Mutations in a minibinder designed against flagellar protein FlbT

The target is the flagellar protein FlbT from Verrucomicrobiota.

Target sequence: MALKLKLKPHESVFLNGALIKNGSSSAEFEVLNQVPLLREKDILLEADADTSCKKLYLIVQTMYFDPSKKLDCFQLFSQLALDVIRAAPSTGQFLEKIHPLVSDSDYYHALKETQKLIQYEAQLLANAKQAK

Starting binder sequence: SSKNLQRIFSKFFKALIRLLMKIRSGEVKSLEDKKKIENELKKAFNDAVEELREEIEKDEDLKEEAKIILKIIKSQIDDIKKDLDRKYDKFKN

Folding the sequences together gives this model.
């Protein structure tokens, strides 16, 4: 199944193990088969990972970008995930969904579920600030 | 396969999440409650170890990955036991 991939000038995309940055002109491609793809809007920069759940996202993203780091990242992910649950047990329901996706190397859906966890974390942090 | 080891760990991880939620929800109100959770934790550990052993017997190339997973499992067991002991001690006192 072909996918049309349009890139704006200087837009980045992750495509099947490569992180590609477009040049100064718009580009259009057809991706002729199903491969891993992550658009720039879903790519998290390390400098922006300023919460524990964003760090979970970054770890999954690293596994997605570089399978050679899978075991090291799996250890880091597991430890941080349990630390998050200890701090906020209600996050457990999200992490129960995310962990099997990571184990199955379904990184796209793992990242999408982790985005939901990040949104939930933001709500928890906002509520804690309001309760003061 | 490596995928099977990841599934074994994921199953164990689910069990830990559920036990941690029980500990944090205030369900530990007696020594009986504490021992019940300790037994569930021991069962989850033993099940994971046996499943890892079975996968290594099928494919010895998995041994190093299984060692890493087992180290994580042992560390998480110890941490959950500490959480349980702290929670019970606070309730008792």
């Amino acid at each position: 199944m072909a996918l049309k991939l349009k890139l704006k000038p200087h837009e980045s995309v992750f495509l099947n193990g490569a992180l590609i940055k477009n040049g100064s002109s718009s580009a259009e491609f057809e991706v002729l088969n199903q491969v891993p793809l992550l658009r720039e809007k879903d790519i998290l920069l390390e400098a922006d990972a300023d919460t524990s759940c964003k760090k979970l996202y970054l770890i999954v993203q690293t596994m997605y970008f570089d399978p050679s780091k899978k075991l090291d990242c799996f250890q880091l992910f597991s430890q941080l995930a349990l630390d998050v649950i200890r701090a906020a047990p209600s996050t457990g329901q999200f992490l129960e969904k995310i962990h099997p996706l990571v184990s199955d190397s379904d990184y796209y859906h793992a990242l999408k579920e982790t985005q939901k966890l990040i949104q939930y974390e933001a709500q928890l942090l906002a509520n804690a600030k309001q309760a003061k | 396969s490596s995928k099977n080891l990841q599934r074994i760990f994921s199953k164990f991880f689910k069990a830990l999440i559920r036990l941690l939620m029980k500990i944090r929800s205030g369900e530990v109100k007696s020594l009986e409650d504490k021992k019940k959770i300790e037994n569930e934790l021991k069962k989850a550990f033993n099940d994971a170890v046996e499943e890892l052993r079975e996968e290594i017997e099928k494919d010895e190339d998995l041994k190093e990955e299984a060692k890493i997973i087992l180290k994580i499992i042992k560390s998480q067991i110890d941490d959950i036991k500490k959480d349980l002991d702290r929670k019970y001690d606070k309730f008792k006192n």

All structures and binding outcomes described here are computed predictions, not measurements.

The first candidate carries p.Ser10Asp in helix 1 of the binder, where the serine hydrogen-bonds to target His99. It comes out behind the starting design in the prediction. The calculation cannot place this binder reliably on the target, so no contacts are available to explain the result. The starting design remains the incumbent.

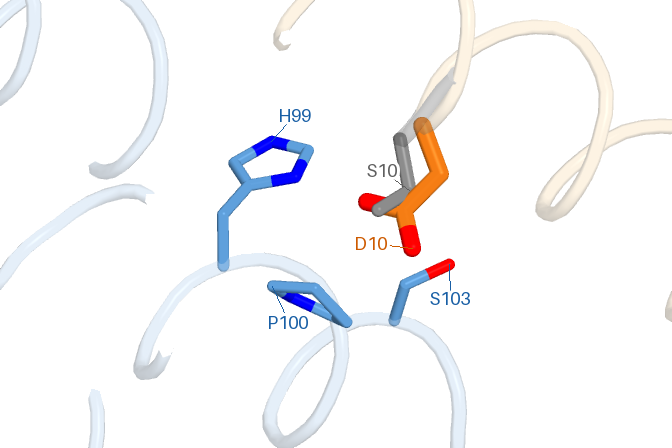
The site of p.Ser10Asp near target His99, Pro100 and Ser103, with the old side chain in gray, the new one in orange and target residues in blue. Only one of the repeated predictions is pictured each time, with dashes for its possible hydrogen bonds; a bond that most other predictions lack is treated as absent in the text.

In helix 3, p.Glu65Arg reverses the charge of a residue that rests against target Leu71. The calculation rates this candidate about level with the incumbent, which stays. Arginine also rests on Leu71, suggesting that this contact depends little on charge.

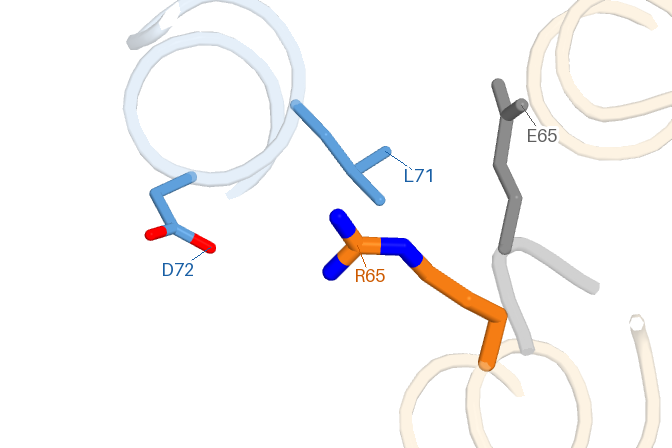
Binder p.Glu65Arg with target Leu71 and Asp72.

The mutation p.Phe9Trp enlarges a helix 1 ring that lies against target Phe74, Ser78 and His99. This candidate is disfavored by the calculation and is dropped. No dependable binding arrangement emerges, so the idea that tryptophan is too bulky for the site remains a guess.

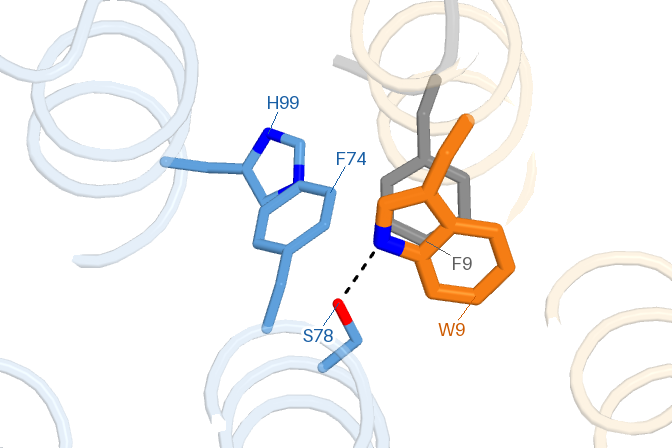
Binder p.Phe9Trp with target Phe74, Ser78 and His99.

One turn earlier, p.Gln6Val replaces a glutamine that touches target Lys70 and Phe74 and hydrogen-bonds to the backbone of Ser103. The candidate comes out ahead in the prediction and becomes the incumbent. Valine gives up the hydrogen bond but keeps the other two contacts, and a compact nonpolar group may suit the Phe74 ring better than an amide does. The wider interface also shifts. Binder Ser10, Leu20 and Met21 now reach target Phe74, Leu82 and Glu96, respectively, while binder Phe9 leaves target His99 and binder Ile68 leaves target Leu71.

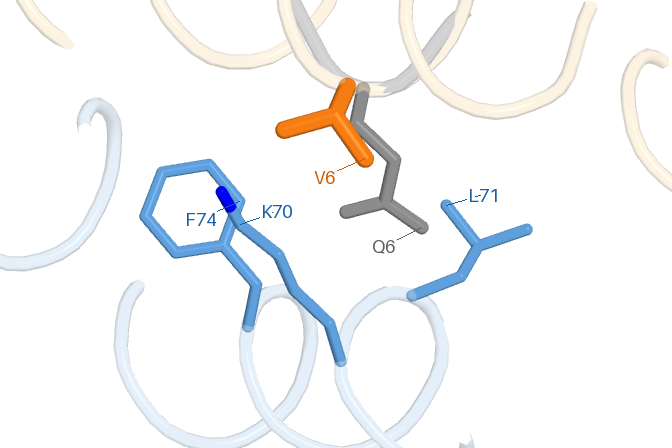
Binder p.Gln6Val with target Lys70, Leu71 and Phe74, the old binder overlaid on the new pose.

Toward the far end of helix 1, p.Arg24Met removes an arginine that hydrogen-bonds to the backbone of target Arg86 and touches Pro89. The calculation favors this candidate by a wide margin, and the methionine is carried forward. It lies against both Arg86 and Pro89. A flexible, uncharged chain plausibly fits the proline ring and the hydrocarbon stem of Arg86 while sparing the interface two adjacent positive charges.

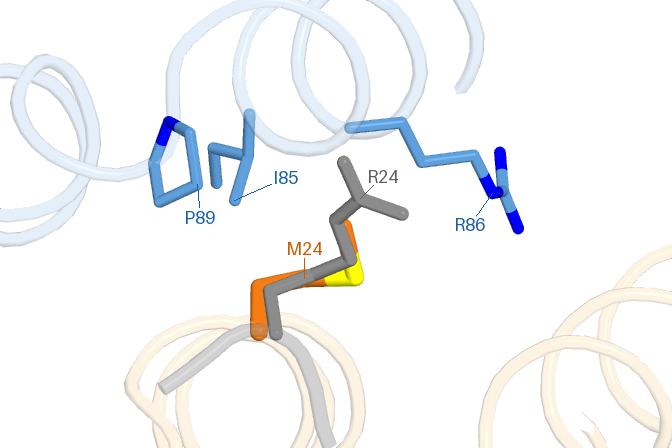
Binder p.Arg24Met with target Ile85, Arg86 and Pro89.

With p.Arg18Leu, helix 1 loses an arginine that only grazes target Glu96 in the incumbent. The predicted outcome is essentially unchanged, and the arginine is retained. Leucine does settle against Glu96, but a nonpolar contact with an acidic residue probably offers little.

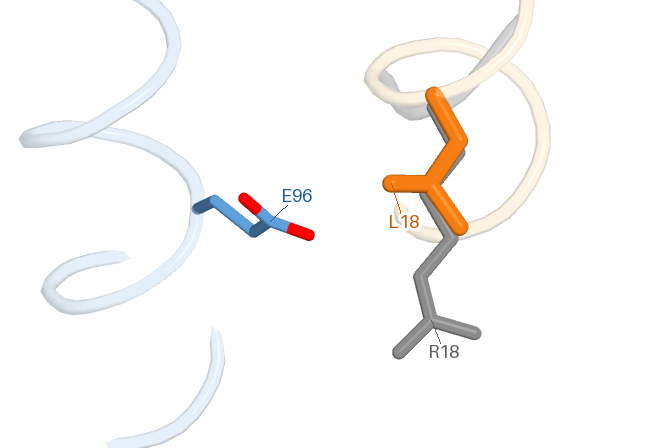
Binder p.Arg18Leu with target Glu96.

The next mutation, p.Lys14Asp, reverses the charge of a helix 1 residue in marginal contact with target His99. It is neither favored nor disfavored and is not kept. Aspartate forms a hydrogen bond to His99, whose benefit may be offset by the cost of drawing a carboxylate away from water.

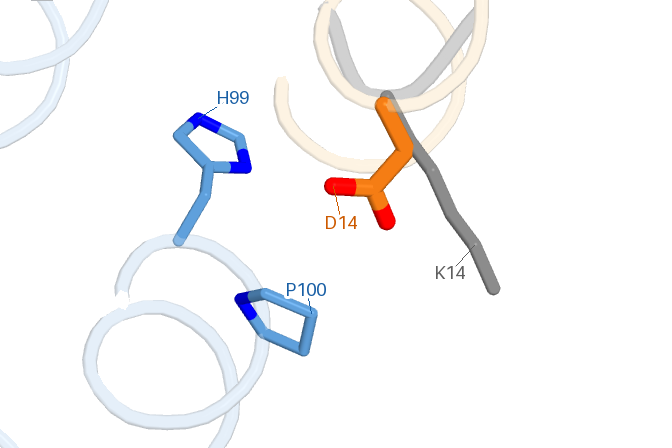
Binder p.Lys14Asp with target His99 and Pro100.

One candidate combines p.Met21Arg in helix 1 with p.Glu65Asp in helix 3. The methionine lies on target Gly92 and Glu96, and the glutamate on target Leu71. The pair comes out about even with the incumbent, which stands. Arg21 keeps the Gly92 contact, reaches target Gln93 and forms a salt bridge with Glu96, while Asp65 still touches Leu71. The new ion pair may merely compensate for the lost methionine packing, although the two mutations cannot be judged separately.

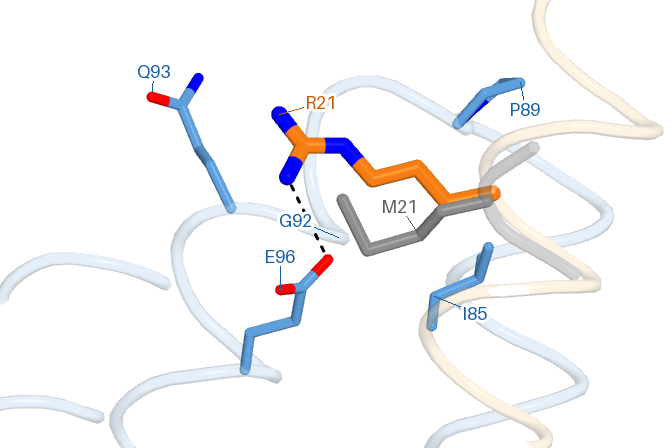
Binder p.Met21Arg with target Gly92, Gln93 and Glu96.

Two helix 1 mutations, p.Ser2Gln and p.Phe13Leu, arrive together. The serine just brushes target Leu71, and the phenylalanine sits against target Ser78, Gln79 and Leu82. The calculation favors the combination, making it the incumbent. Gln2 makes fuller contact with Leu71, and Leu13 keeps Ser78 and Leu82 while exchanging Gln79 for target Phe74 and His99. Binder Ser10 and Gln76 gain hydrogen bonds to target His99 and Ser78, respectively, and binder Ile69 meets Leu71. The smaller leucine may let the helices seat more closely, but either mutation could account for the gain.

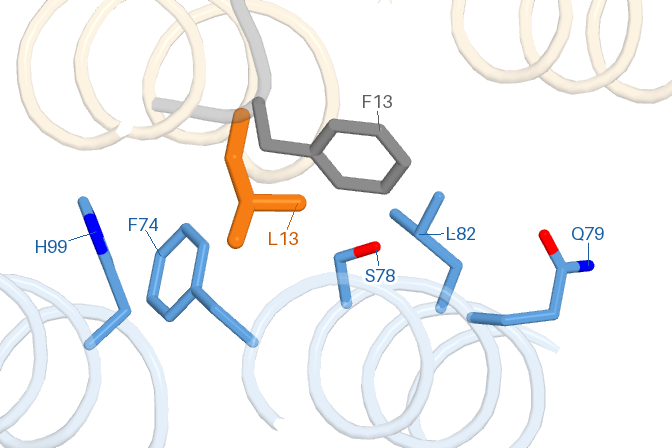
Binder p.Phe13Leu with target Phe74, Ser78, Gln79, Leu82 and His99.

Near the binder's C terminus, p.Lys92Gln alters a loop residue that has no persistent contact with the target. The prediction hardly moves, and the incumbent is kept. Glutamine likewise stays clear of the target, which probably explains the indifference.

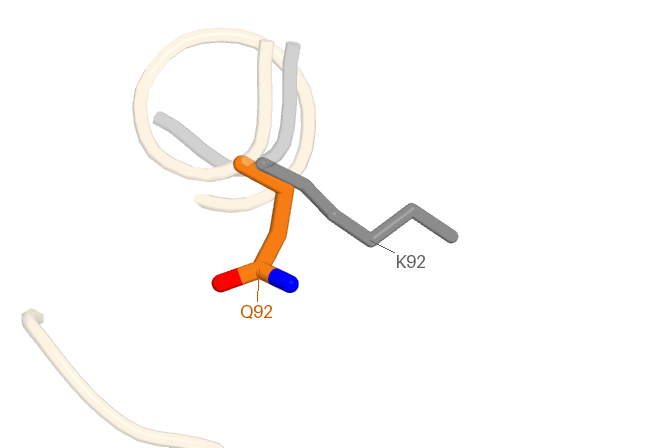
Binder p.Lys92Gln, with no target residue near enough to be drawn.

At the other end of the chain, p.Gln2Glu puts a negative charge on a residue touching target Leu71. The two designs are roughly tied in the calculation, so glutamine stays. Glutamate preserves the contact, presumably through the hydrocarbon stem that both residues share.

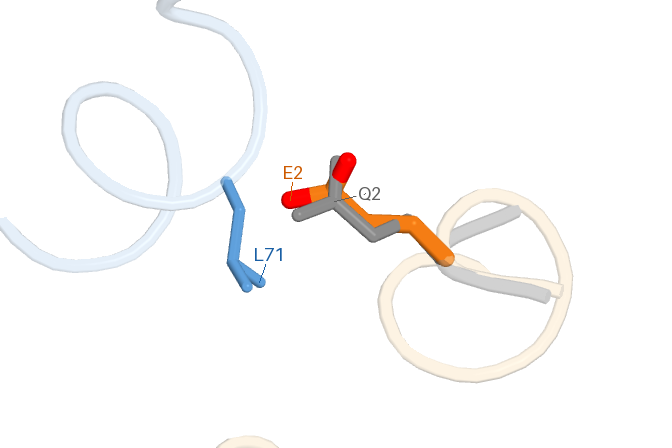
Binder p.Gln2Glu with target Leu71.

The mutations p.Ile17Met and p.Met21Gly affect successive turns of helix 1. The isoleucine contacts target Ile85, Leu95 and His99, and the methionine covers target Gly92 and Glu96. This candidate comes out far behind in the prediction and is discarded. Met17 keeps the same partners, but Gly21 only skims target Ile85 and Pro89, and binder Val6 loses target Lys70. Glycine removes a packing side chain and tends to destabilize helices, making it a plausible cause, though a poorer fit of Met17 cannot be excluded.

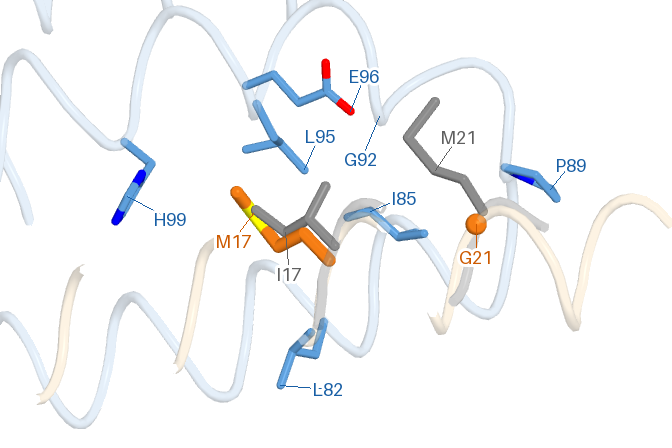
Binder p.Ile17Met and p.Met21Gly with target Ile85, Pro89, Gly92, Leu95, Glu96 and His99.

Another candidate carries p.Leu13Phe and p.Met24Lys in helix 1 and p.Ile69Val in helix 3. On the target, the leucine touches Phe74, Ser78, Leu82 and His99, the methionine Arg86 and Pro89, and the isoleucine Leu71. The set is disfavored by the calculation, and the incumbent holds. Phe13 trades Phe74 and His99 for target Gln79, Lys24 keeps both neighbors but brings positive charge back beside Arg86, and Val69 scarcely reaches Leu71 or target Gln75. The hydrogen bonds from binder Ser10 to His99 and binder Gln76 to Ser78 disappear. Binder Ile17 also loses target Leu95, while binder Ile72 gains Gln79. Any of the three mutations could contribute to the decline.

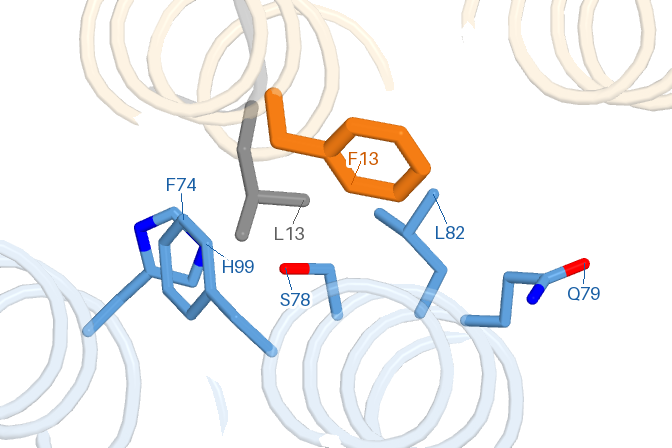
Binder p.Leu13Phe with target Phe74, Ser78, Gln79, Leu82 and His99.

In helix 3, p.Gln76Leu, p.Asp79Phe and p.Asp83Ala replace three polar residues with nonpolar ones. Gln76 hydrogen-bonds to target Ser78 and Gln79 and touches Leu82. Asp79 lightly contacts target Gln79 and Arg86, and Asp83 forms a salt bridge with that arginine. The calculation strongly disfavors the candidate, and none of its mutations is kept. Leu76 retains its neighbors without the hydrogen bonds, Phe79 lies on target Leu82, Asp83 and Arg86, and Ala83 loses contact. Binder Arg18 gains a salt bridge to target Glu96, but binder Gln2 and Val6 leave target Leu71, and binder Phe9 leaves target Gln75. Nonpolar packing appears to be a poor substitute for polar partners along this stretch.

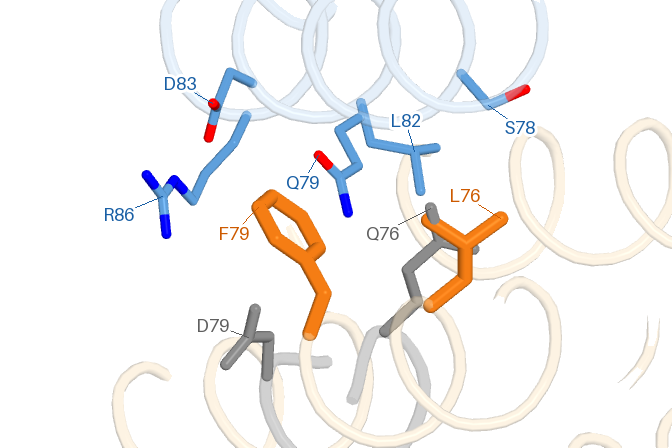
Binder p.Gln76Leu and p.Asp79Phe with target Ser78, Gln79, Leu82, Asp83 and Arg86.

The mutation p.Met24Tyr places an aromatic ring where methionine meets target Arg86 and Pro89. The prediction puts it far behind the incumbent, so methionine remains. Tyrosine touches the same two residues, and the contacts alone do not explain the drop. Its broad, rigid ring may adapt less well than a slender chain.

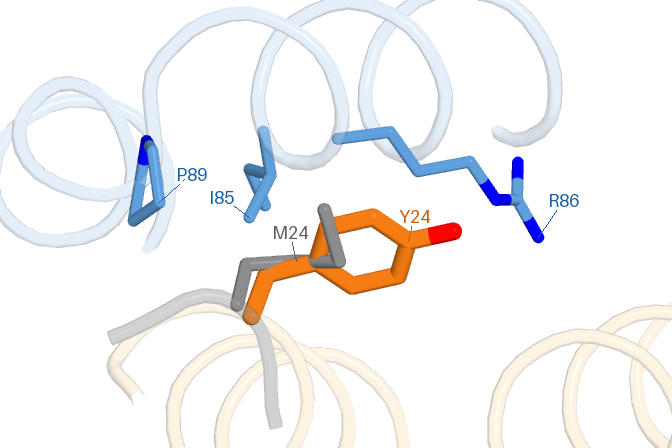
Binder p.Met24Tyr with target Ile85, Arg86 and Pro89.

Three aspartates enter through p.Lys3Asp and p.Ser10Asp in helix 1 and p.Glu65Asp in helix 3. The lysine has no lasting target contact, the serine touches target Phe74 and hydrogen-bonds to His99, and the glutamate rests on target Leu71. This candidate comes out ahead in the prediction and becomes the incumbent. Asp3 forms a salt bridge with target Lys70, Asp10 keeps the serine's interactions and packs against target His99 and Ser103, and Asp65 stays on Leu71. Binder Ile17 loses target Leu95. Better charge pairing is a likely contributor, but no single mutation can be credited. Since p.Ser10Asp alone was disfavored in the starting design, either its effect depends on the surrounding sequence or its companions outweigh a cost.

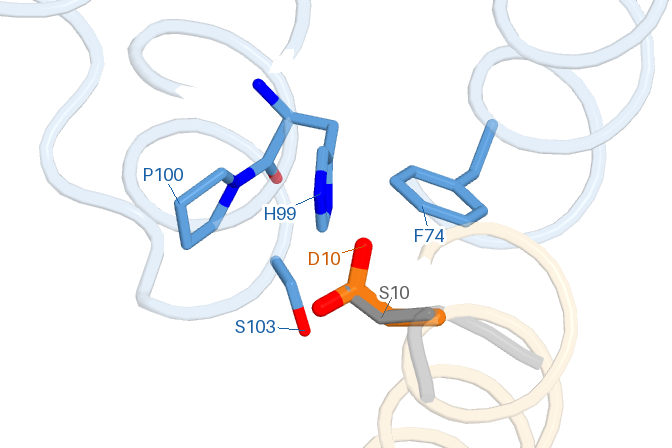
Binder p.Ser10Asp with target Phe74, His99, Pro100 and Ser103.

This last incumbent is the best design overall. It is far ahead of the start in the prediction, with a confidently modelled interface, and carries p.Ser2Gln, p.Lys3Asp, p.Gln6Val, p.Ser10Asp, p.Phe13Leu, p.Arg24Met and p.Glu65Asp.

Final binder sequence: SQDNLVRIFDKFLKALIRLLMKIMSGEVKSLEDKKKIENELKKAFNDAVEELREEIEKDEDLKEDAKIILKIIKSQIDDIKKDLDRKYDKFKN

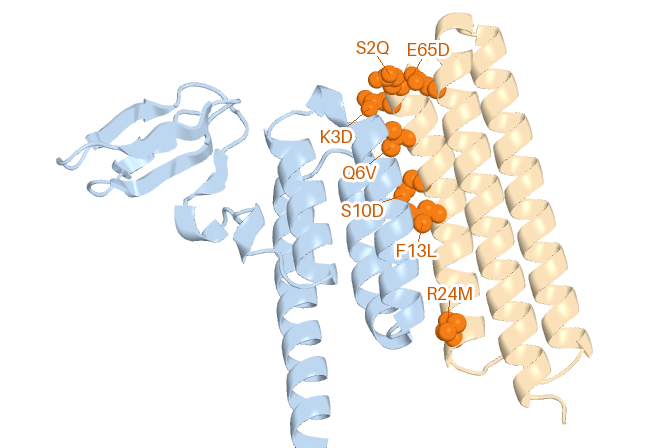
The whole final complex, with the target in pale blue, the binder in pale orange and side chains that differ from the start as orange spheres.

Against FlbT, the predictions favor a binder whose first helix lays a row of closely fitting nonpolar side chains along the target's helices. Binder Val6 and Phe9 meet target Phe74, and binder Leu13, Leu16, Ile17 and Leu20 cover the surface around target Leu82, Ile85 and His99. Position 21 accepts a long side chain over target Gly92 and Glu96, and position 24 does best with flexible, uncharged methionine against target Arg86 and Pro89. The mutations to Val6 and Met24 are the gains shown in isolation.

Polar partners are supported by combined mutations: binder Asp3 for target Lys70, Gln76 for target Ser78, Asp83 for target Arg86 and, in the final background, Asp10 for target His99. Binder positions 2, 14, 18, 65 and 92 look tolerant of change. The calculation argues against tryptophan at binder position 9 and arginine or tyrosine at 24. With less certainty about the individual residues, it also disfavors glycine at 21, phenylalanine at 13, lysine at 24 and a nonpolar replacement of the polar face at 76, 79 and 83.